# Reshaping an antibody interface on a metal-dependent transcriptional regulator

The starting design is an antibody Fv that lies across several helices of its target, a metal-dependent transcriptional regulator from Thermoprotei. None of these binders has been made or tested, and all structures and binding effects are computed.

Target: MVSKREEEYLEAIHILLMEKNVVRVKDLARILKVRAPTVVEFLEKLSRKGLVKYEKRELITLTDRGREIAEEIYRRHILLRDFLSEVLGVPFDQAEEDACNMEHSISDETLKRLEKLFEYIKRNPSLLKEIRCFIKSVKA

Starting design: VH: QVQLVQSGAEVKKPGASVKVSCKASGYTFIRYNIVWVRQAPGQGLEWMGDLNPYNGDTFYSENFKGRVTMTRDTSTSTVYMELSSLRSEDTAVYYCARVFGTLGVFTHWGQGTLVTVSS VL: DIQMTQSPSSLSASVGDRVTITCQASQDIEFLLSWYQQKPGKAPKLLIYYADFLMDGVPSRFSGSGSGQDYTLTISSLQPEDFATYYCLQTYEKPYTFGQGTKLEIK

Structure prediction before any mutation:
Amino acid sequence: MVSKREEEYLEAIHILLMEKNVVRVKDLARILKVRAPTVVEFLEKLSRKGLVKYEKRELITLTDRGREIAEEIYRRHILLRDFLSEVLGVPFDQAEEDACNMEHSISDETLKRLEKLFEYIKRNPSLLKEIRCFIKSVKA
Amino acid sequence: QVQLVQSGAEVKKPGASVKVSCKASGYTFIRYNIVWVRQAPGQGLEWMGDLNPYNGDTFYSENFKGRVTMTRDTSTSTVYMELSSLRSEDTAVYYCARVFGTLGVFTHWGQGTLVTVSS
Amino acid sequence: DIQMTQSPSSLSASVGDRVTITCQASQDIEFLLSWYQQKPGKAPKLLIYYADFLMDGVPSRFSGSGSGQDYTLTISSLQPEDFATYYCLQTYEKPYTFGQGTKLEIK
């Protein structure tokens, strides 16, 4: 079982590996806003679960299983961000922030239904217009 | 702040290649596609193609028939557009832009890079 | 490929005028049309997407309308800063295509 916090570490590692040649404990500590000993504890835990490769003072990388989990978090983010902005009309910056907060907390069951709803709405351009018009008319 | 900062102006001879860079900052690079759009002097806008920085996937306009290559370097959050076998009609300002969502909208643009092709 | 035809190619107007620019697609693009404003020497700026969704920070005097093949950008009361070239863009299918542009000039 992978916890919400463990998913956040996997996502951070995944993003850093795409943006940096070297991922180090200090990079994760900065992004996750925690102290280095806490990062080391999580990396050792994730390594024991077979999700990261982390040996004393070695580079931090993801295993195939760790990458699969990180890739699913990426997919959740994009889906949530786009639904919030396109269907609900949430301002783009807010949709990005809200997606970050939601992606670790939403169940697979809920996300599957949301995805189907999004597909249905997008297949009917007039429906998207009607939904956006209704939401705009309701004072927040 | 989301920024796209492009490399400086270039002067090239026909038959040469040019590689324009677009450095992204202020957001998570891999979460947004990048498009390239060019504009010849006094002319309209022409979409050249796009790149998904997450996996490197690209889609190119047929108008450039294997002359264009788009790449990225995730470690520097930079996208590159290389155009080979340059012709005088390739003289243009080249823009990179960030795509938001699934409706194909270009929300943030680079400042543009003038490429001049002359003999 | 989808061809986008803007009308008019150029337009002269006075501050305070109501201005209408049209964009016709060669096929139904299902609202996947956006409007961009470009001032000389600057990158384009997104104004409107999905035919009529106004971008944050864009003045409410800008509005979009249309469906199918025919789309319209309206400026309800022209301001000095609105003199620019306007482009529509379809993103229904690749290759994405811009209209040829409408240059809006001060009369």

Binder residues are marked HC (heavy chain) or LC (light chain), and unmarked residues belong to the target. Numbering runs sequentially along each chain.

HC CDR1 and CDR2 cover a patch around Ile15, Met18 and Tyr74, with Glu11 and Glu96 nearby. HC CDR3 lies along Arg81, Ser85, Glu86 and Phe92. The light chain shares Phe92 and reaches the helix bearing Pro125 and Lys129.

## The Tyr74 patch and outlying contacts

Round 1 tries HC Y54V/T107I. HC Tyr54 hydrogen-bonds to His14 and rests against Met18 and Tyr74, while HC Thr107 touches Phe92. The predicted effect on binding is about nil, so the starting design remains the current lead.

HC Val54 keeps only Tyr74. HC Ile107 stays on Phe92, joined by HC Val105. Extra packing there may offset the lost ring, but the two swaps cannot be separated.

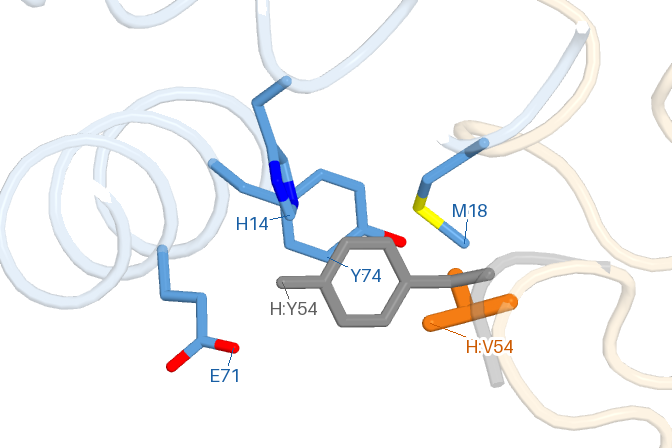
HC Y54V near His14, Met18 and Tyr74, with the old side chain gray, the new one orange and target residues blue. Throughout, dashed lines are the polar contacts of just the one model drawn; only those that persist from model to model count as bonds in the text.

Round 2 pairs HC R31K with LC D52R. HC Arg31 forms salt bridges with Glu11 and Glu96 and a hydrogen bond with His77, and LC Asp52 pairs with Lys129. The combination is predicted to be strongly unfavorable for binding and is dropped.

The binder can no longer be placed reliably, so there are no new contacts to inspect. An arginine facing Lys129 could be repelled, and lysine may not reproduce the contacts of HC Arg31.

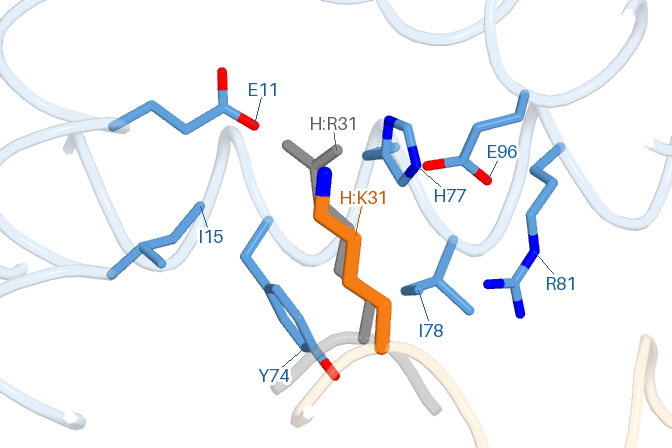
HC R31K, shown with Glu11, His77, Arg81 and Glu96.

Round 3 makes HC I30F/V105T. HC Ile30 leans on Met18 and Tyr74, while HC Val105 has no lasting target contact. In the current lead, these swaps seem favorable to predicted binding, and both are carried forward.

HC Phe30 spreads over Glu11, Ile15 and Tyr74, and HC Tyr54 also picks up Ile15. HC Thr105 only grazes Phe92. The ring's broader coverage is a plausible reason, though neither swap is tried alone.

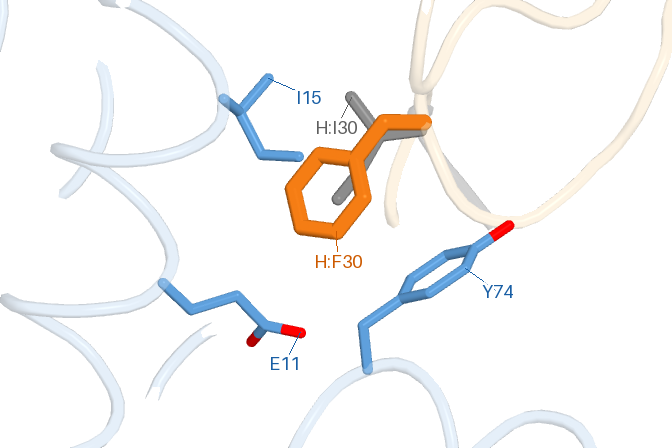
HC I30F against Glu11, Ile15 and Tyr74, with the old binder laid onto the new pose.

## The Phe92 center and its flanks

Round 4 combines HC F100H/L103F with LC M55Q. HC Phe100 sits against Arg81, Ser85 and Phe92, HC Leu103 against Glu86, and LC Met55 against Phe92. For this variant, the modelled interface binds about as before, and the current lead stands.

HC His100 preserves the packing and adds a hydrogen bond to Ser85. HC Phe103 reaches Leu128 and bonds to Glu86 through its backbone, while LC Gln55 stays on Phe92. The cost of taking polar groups out of water may cancel these additions.

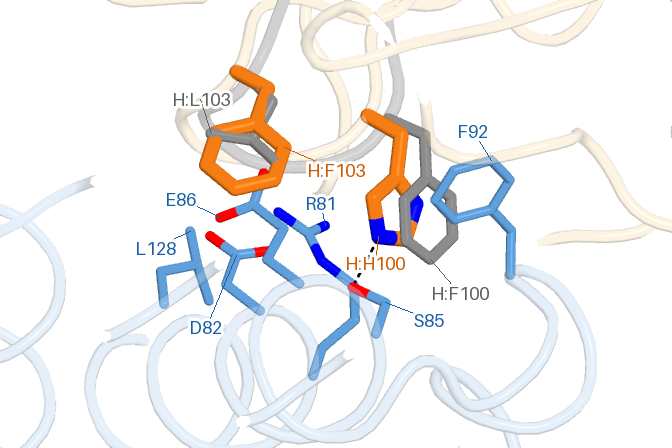
HC F100H/L103F with Arg81, Ser85, Glu86, Phe92 and Leu128.

Round 5 tries HC L103R with LC E30W/F31I. HC Leu103 touches Glu86, LC Glu30 touches Pro125, and LC Phe31 spans Pro125 and Lys129. The computed effect on binding is sharply unfavorable, and the swaps are discarded.

HC Arg103 finds no stable partner despite the nearby Glu86. LC Trp30 stays on Pro125, but LC Ile31 merely brushes Lys129, and LC Tyr50 loses its hold on that lysine. A looser grip on this helix probably contributes.

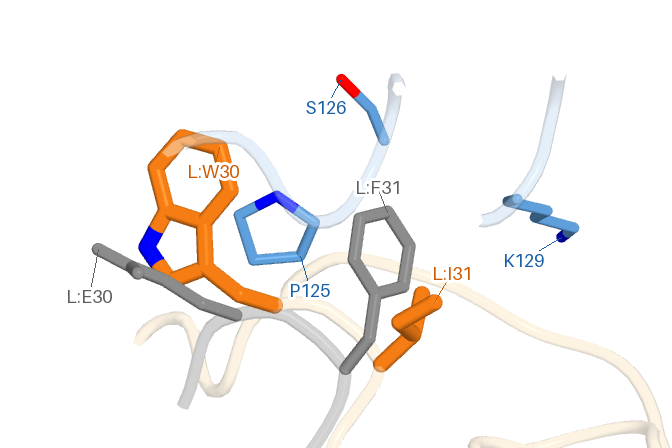
LC E30W/F31I beside Pro125, Ser126 and Lys129.

Round 6 joins HC Y54K to LC F53Y. HC Tyr54 now contacts His14, Ile15, Met18 and Tyr74, and LC Phe53 lies against Arg132. The pair is predicted to be unfavorable for binding and is set aside.

HC Lys54 gains a salt bridge to Glu71 but, of the former partners, keeps only Tyr74. LC Tyr53 still meets Arg132. The new charge pair apparently does not repay the lost packing and His14 hydrogen bond.

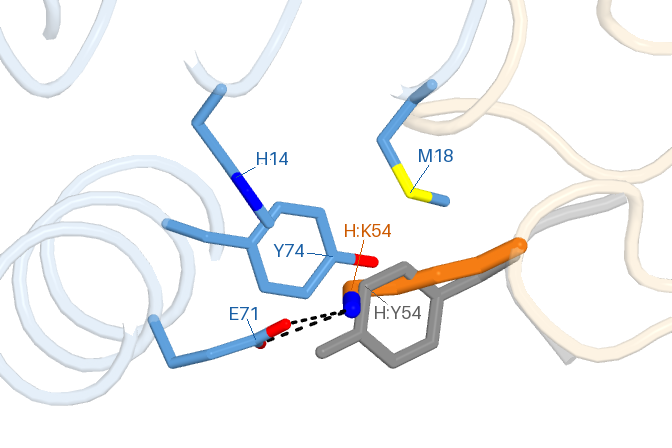
HC Y54K among His14, Met18, Glu71 and Tyr74, with the old binder overlaid on the new pose.

Round 7 takes HC F100H with LC M55Q. Both old side chains touch Phe92, and HC Phe100 also meets Arg81 and Ser85. Placed in the current lead, the pair seems inconsequential for predicted binding and is not kept.

The Ser85 hydrogen bond reappears, and the packing persists. Since round 4 ends similarly, HC L103F probably adds little.

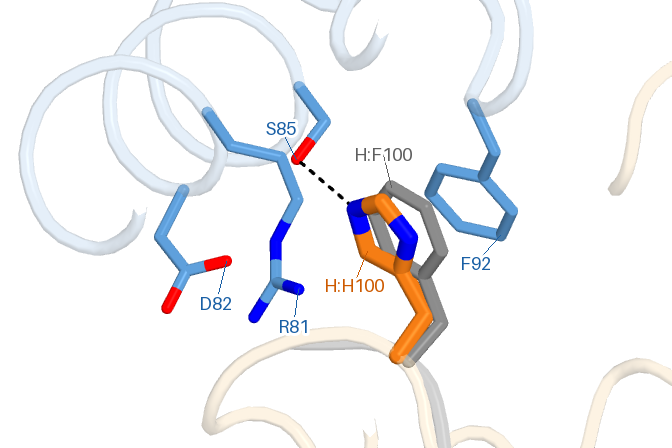
HC F100H with Arg81, Asp82, Ser85 and Phe92.

Round 8 couples HC F100H with LC L32K. HC Phe100 again starts on Arg81, Ser85 and Phe92, whereas LC Leu32 makes no consistent contact. For this variant, the interface is predicted to bind better, and it becomes the current lead.

HC His100 bonds to Ser85 as before, and LC Lys32 just skims Pro125. Either LC L32K helps, or LC M55Q masks a benefit of the histidine in the earlier rounds. The contacts do not settle which.

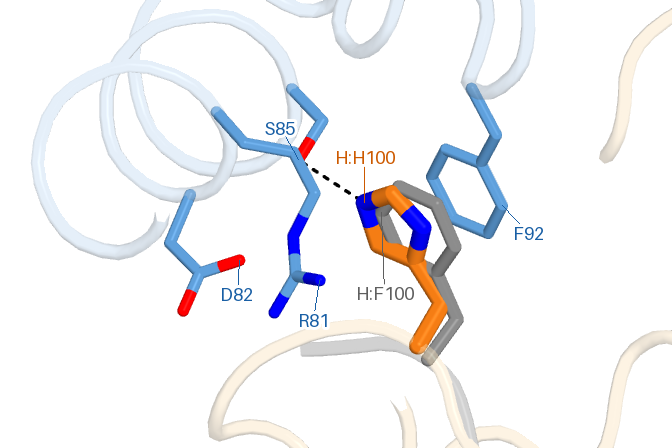
HC F100H beside Arg81, Asp82, Ser85 and Phe92.

## The Lys129 helix and the Glu11 surface

Round 9 makes LC E30W/Y50S/D56F. LC Glu30 touches Pro125 and LC Asp56 touches Pro91. LC Tyr50 lies over Leu128 and Lys129 and hydrogen-bonds to the Pro125 backbone. The predicted effect on binding is unfavorable, so the current lead is unchanged.

LC Trp30 and LC Phe56 keep their predecessors' partners. LC Ser50 hydrogen-bonds to Lys129 but gives up the ring's packing and the Pro125 bond, which is the likeliest cost.

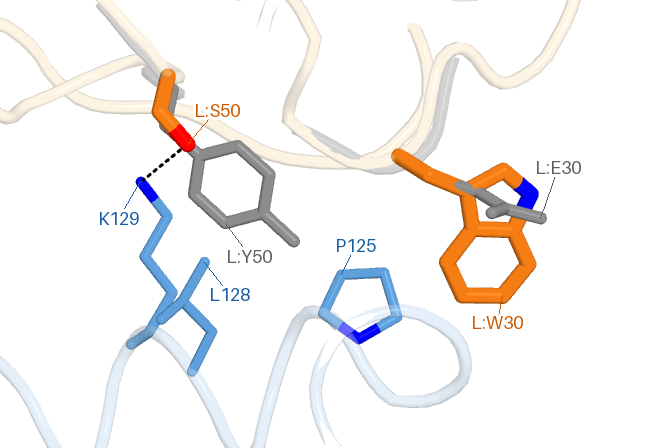
LC E30W/Y50S near Pro125, Leu128 and Lys129.

Round 10 combines HC F30W/R31Y with LC F31D. HC Phe30 covers Glu11, Ile15 and Tyr74, and HC Arg31 now pairs with Glu11, Glu96 and Glu103. LC Phe31 rests on Pro125 and Lys129. The set is computed to be favorable for binding, and all three swaps enter the current lead.

HC Trp30 extends its packing to Ala12 and the target's Ile31 and hydrogen-bonds to Glu11. HC Tyr31 also bonds to Glu11 while nestling against Tyr74, His77 and Ile78. LC Asp31 forms a salt bridge with Lys129. No swap can claim sole credit, but together they appear to outweigh the arginine's lost salt bridges.

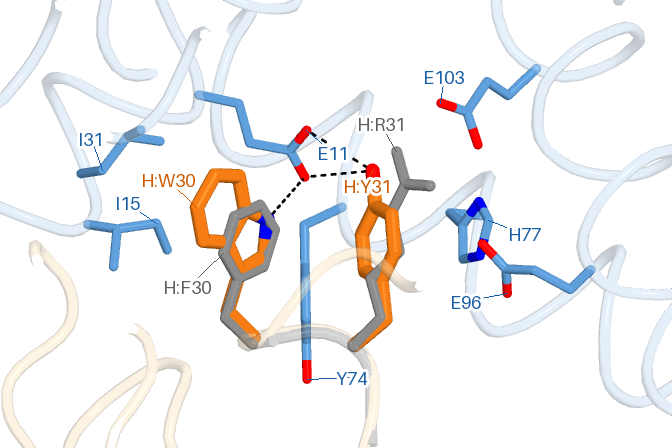
HC F30W/R31Y with the target's Glu11, Ile15, Ile31, Tyr74, His77 and Glu96.

## HC CDR1 and more distant sites

Round 11 tries HC W30L/L103F. HC Trp30 covers the surface around Glu11, Ile15 and Tyr74, and HC Leu103 touches Glu86. In the current lead, the pair seems unfavorable to predicted binding and is dropped.

HC Leu30 reaches only Ile15 and Met18, with no bond to Glu11. HC Phe103 repeats its contacts from round 4, where it appears harmless, so suspicion falls on the loss of tryptophan.

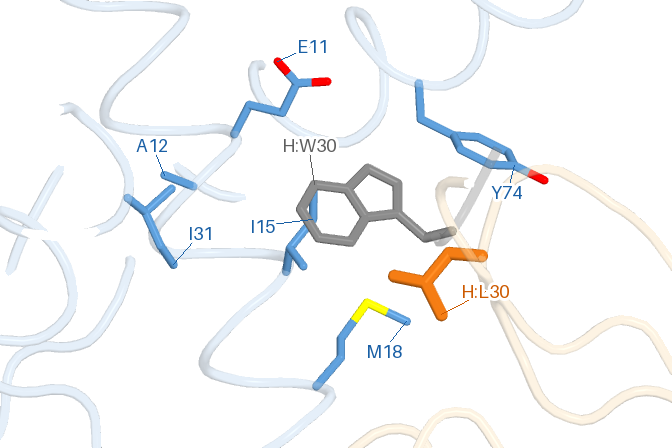
HC W30L with the target's Glu11, Ala12, Ile15, Met18, Ile31 and Tyr74.

Round 12 pairs HC Y32H with LC D56I. HC Tyr32 lies against Arg81 and hydrogen-bonds to Glu96, while LC Asp56 meets Pro91. For this variant, the interface is expected to bind much the same, and the current lead stays.

HC His32 retains both partners and adds a hydrogen bond to Arg81. LC Ile56 remains on Pro91, while LC Tyr49 loses its bond to Arg132. These small gains and losses may balance.

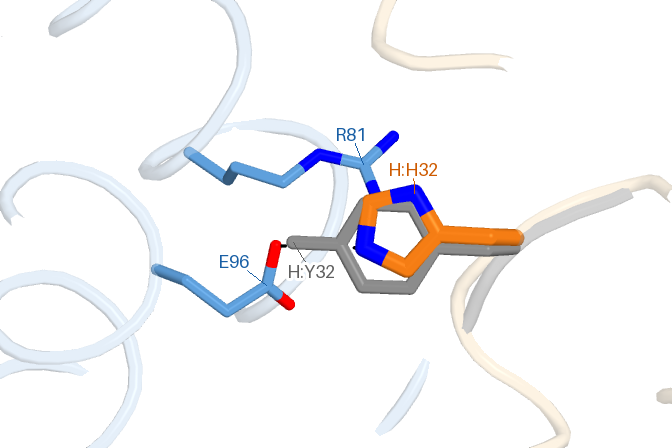
HC Y32H with Arg81 and Glu96.

Round 13 joins HC W30N to LC D56I, replacing the indole that bonds to Glu11 and the aspartate beside Pro91. The computed effect on binding is unfavorable, and neither swap is kept.

HC Asn30 touches only Ile15, and LC Ile56 again meets Pro91. Because LC D56I appears tolerated in round 12, the likely problem is that asparagine is too small to cover the tryptophan's site.

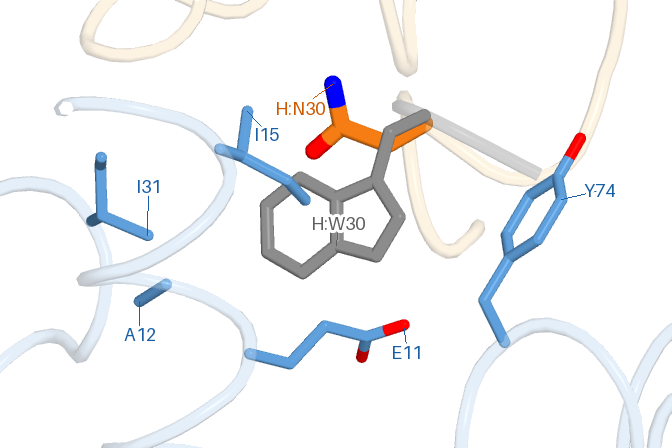
HC W30N with the target's Glu11, Ala12, Ile15, Ile31 and Tyr74.

Round 14 makes HC W30M/Y31L with LC F53Y. HC Trp30 and HC Tyr31 both bond to Glu11 and touch Tyr74, while LC Phe53 now spans Leu128, Lys129 and Arg132. The set is predicted to be highly unfavorable for binding and is rejected.

HC Met30 touches Glu11 and Ile15, and HC Leu31 touches Tyr74 and His77, but neither hydrogen-bonds to Glu11. The binder shifts, placing LC Tyr53 against Gly89, Arg132 and Lys136. Removing both rings may loosen an anchor, although the light-chain swap could contribute.

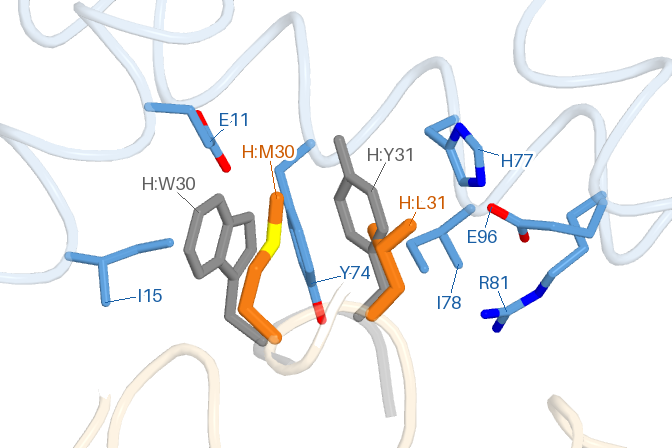
HC W30M/Y31L near Glu11, Ile15, Tyr74, His77 and Ile78.

## The whole interface

The best design is the one from round 10, carrying HC I30W/R31Y/F100H/V105T and LC F31D/L32K relative to the start. Its predicted binding is far better than the starting design's, and its interface is modelled with confidence.

Final design: VH: QVQLVQSGAEVKKPGASVKVSCKASGYTFWYYNIVWVRQAPGQGLEWMGDLNPYNGDTFYSENFKGRVTMTRDTSTSTVYMELSSLRSEDTAVYYCARVHGTLGTFTHWGQGTLVTVSS VL: DIQMTQSPSSLSASVGDRVTITCQASQDIEDKLSWYQQKPGKAPKLLIYYADFLMDGVPSRFSGSGSGQDYTLTISSLQPEDFATYYCLQTYEKPYTFGQGTKLEIK

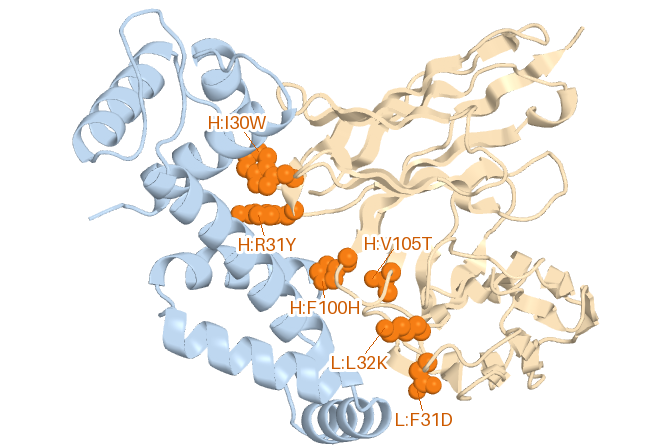
The final complex, with the target pale blue, the binder pale orange and side chains that differ from the start as orange spheres.

Around Glu11, Ile15 and Tyr74, the predictions favor large aromatics that also donate hydrogen bonds: HC Trp30 and HC Tyr31. Nearby, HC Tyr54 bonds to His14, although valine is tolerated there alongside HC T107I. At the center, they favor a ring spanning Arg81, Ser85 and Phe92, with HC His100 showing a gain only in company with LC L32K. HC Thr102 and a hydrophobic side chain at HC position 103 meet Glu86.

On the Lys129 helix, the favored arrangement combines aromatic packing from LC Tyr50 with negative charge from LC Asp31 and LC Asp52. HC position 32 and LC positions 55 and 56 look more permissive.

The predictions argue most consistently against shrinking HC Trp30. More tentatively, since the swaps come in groups, they disfavor lysine or leucine at HC position 31, isoleucine at LC position 31, serine at LC position 50, and positive charge at HC positions 54 and 103 or LC position 52.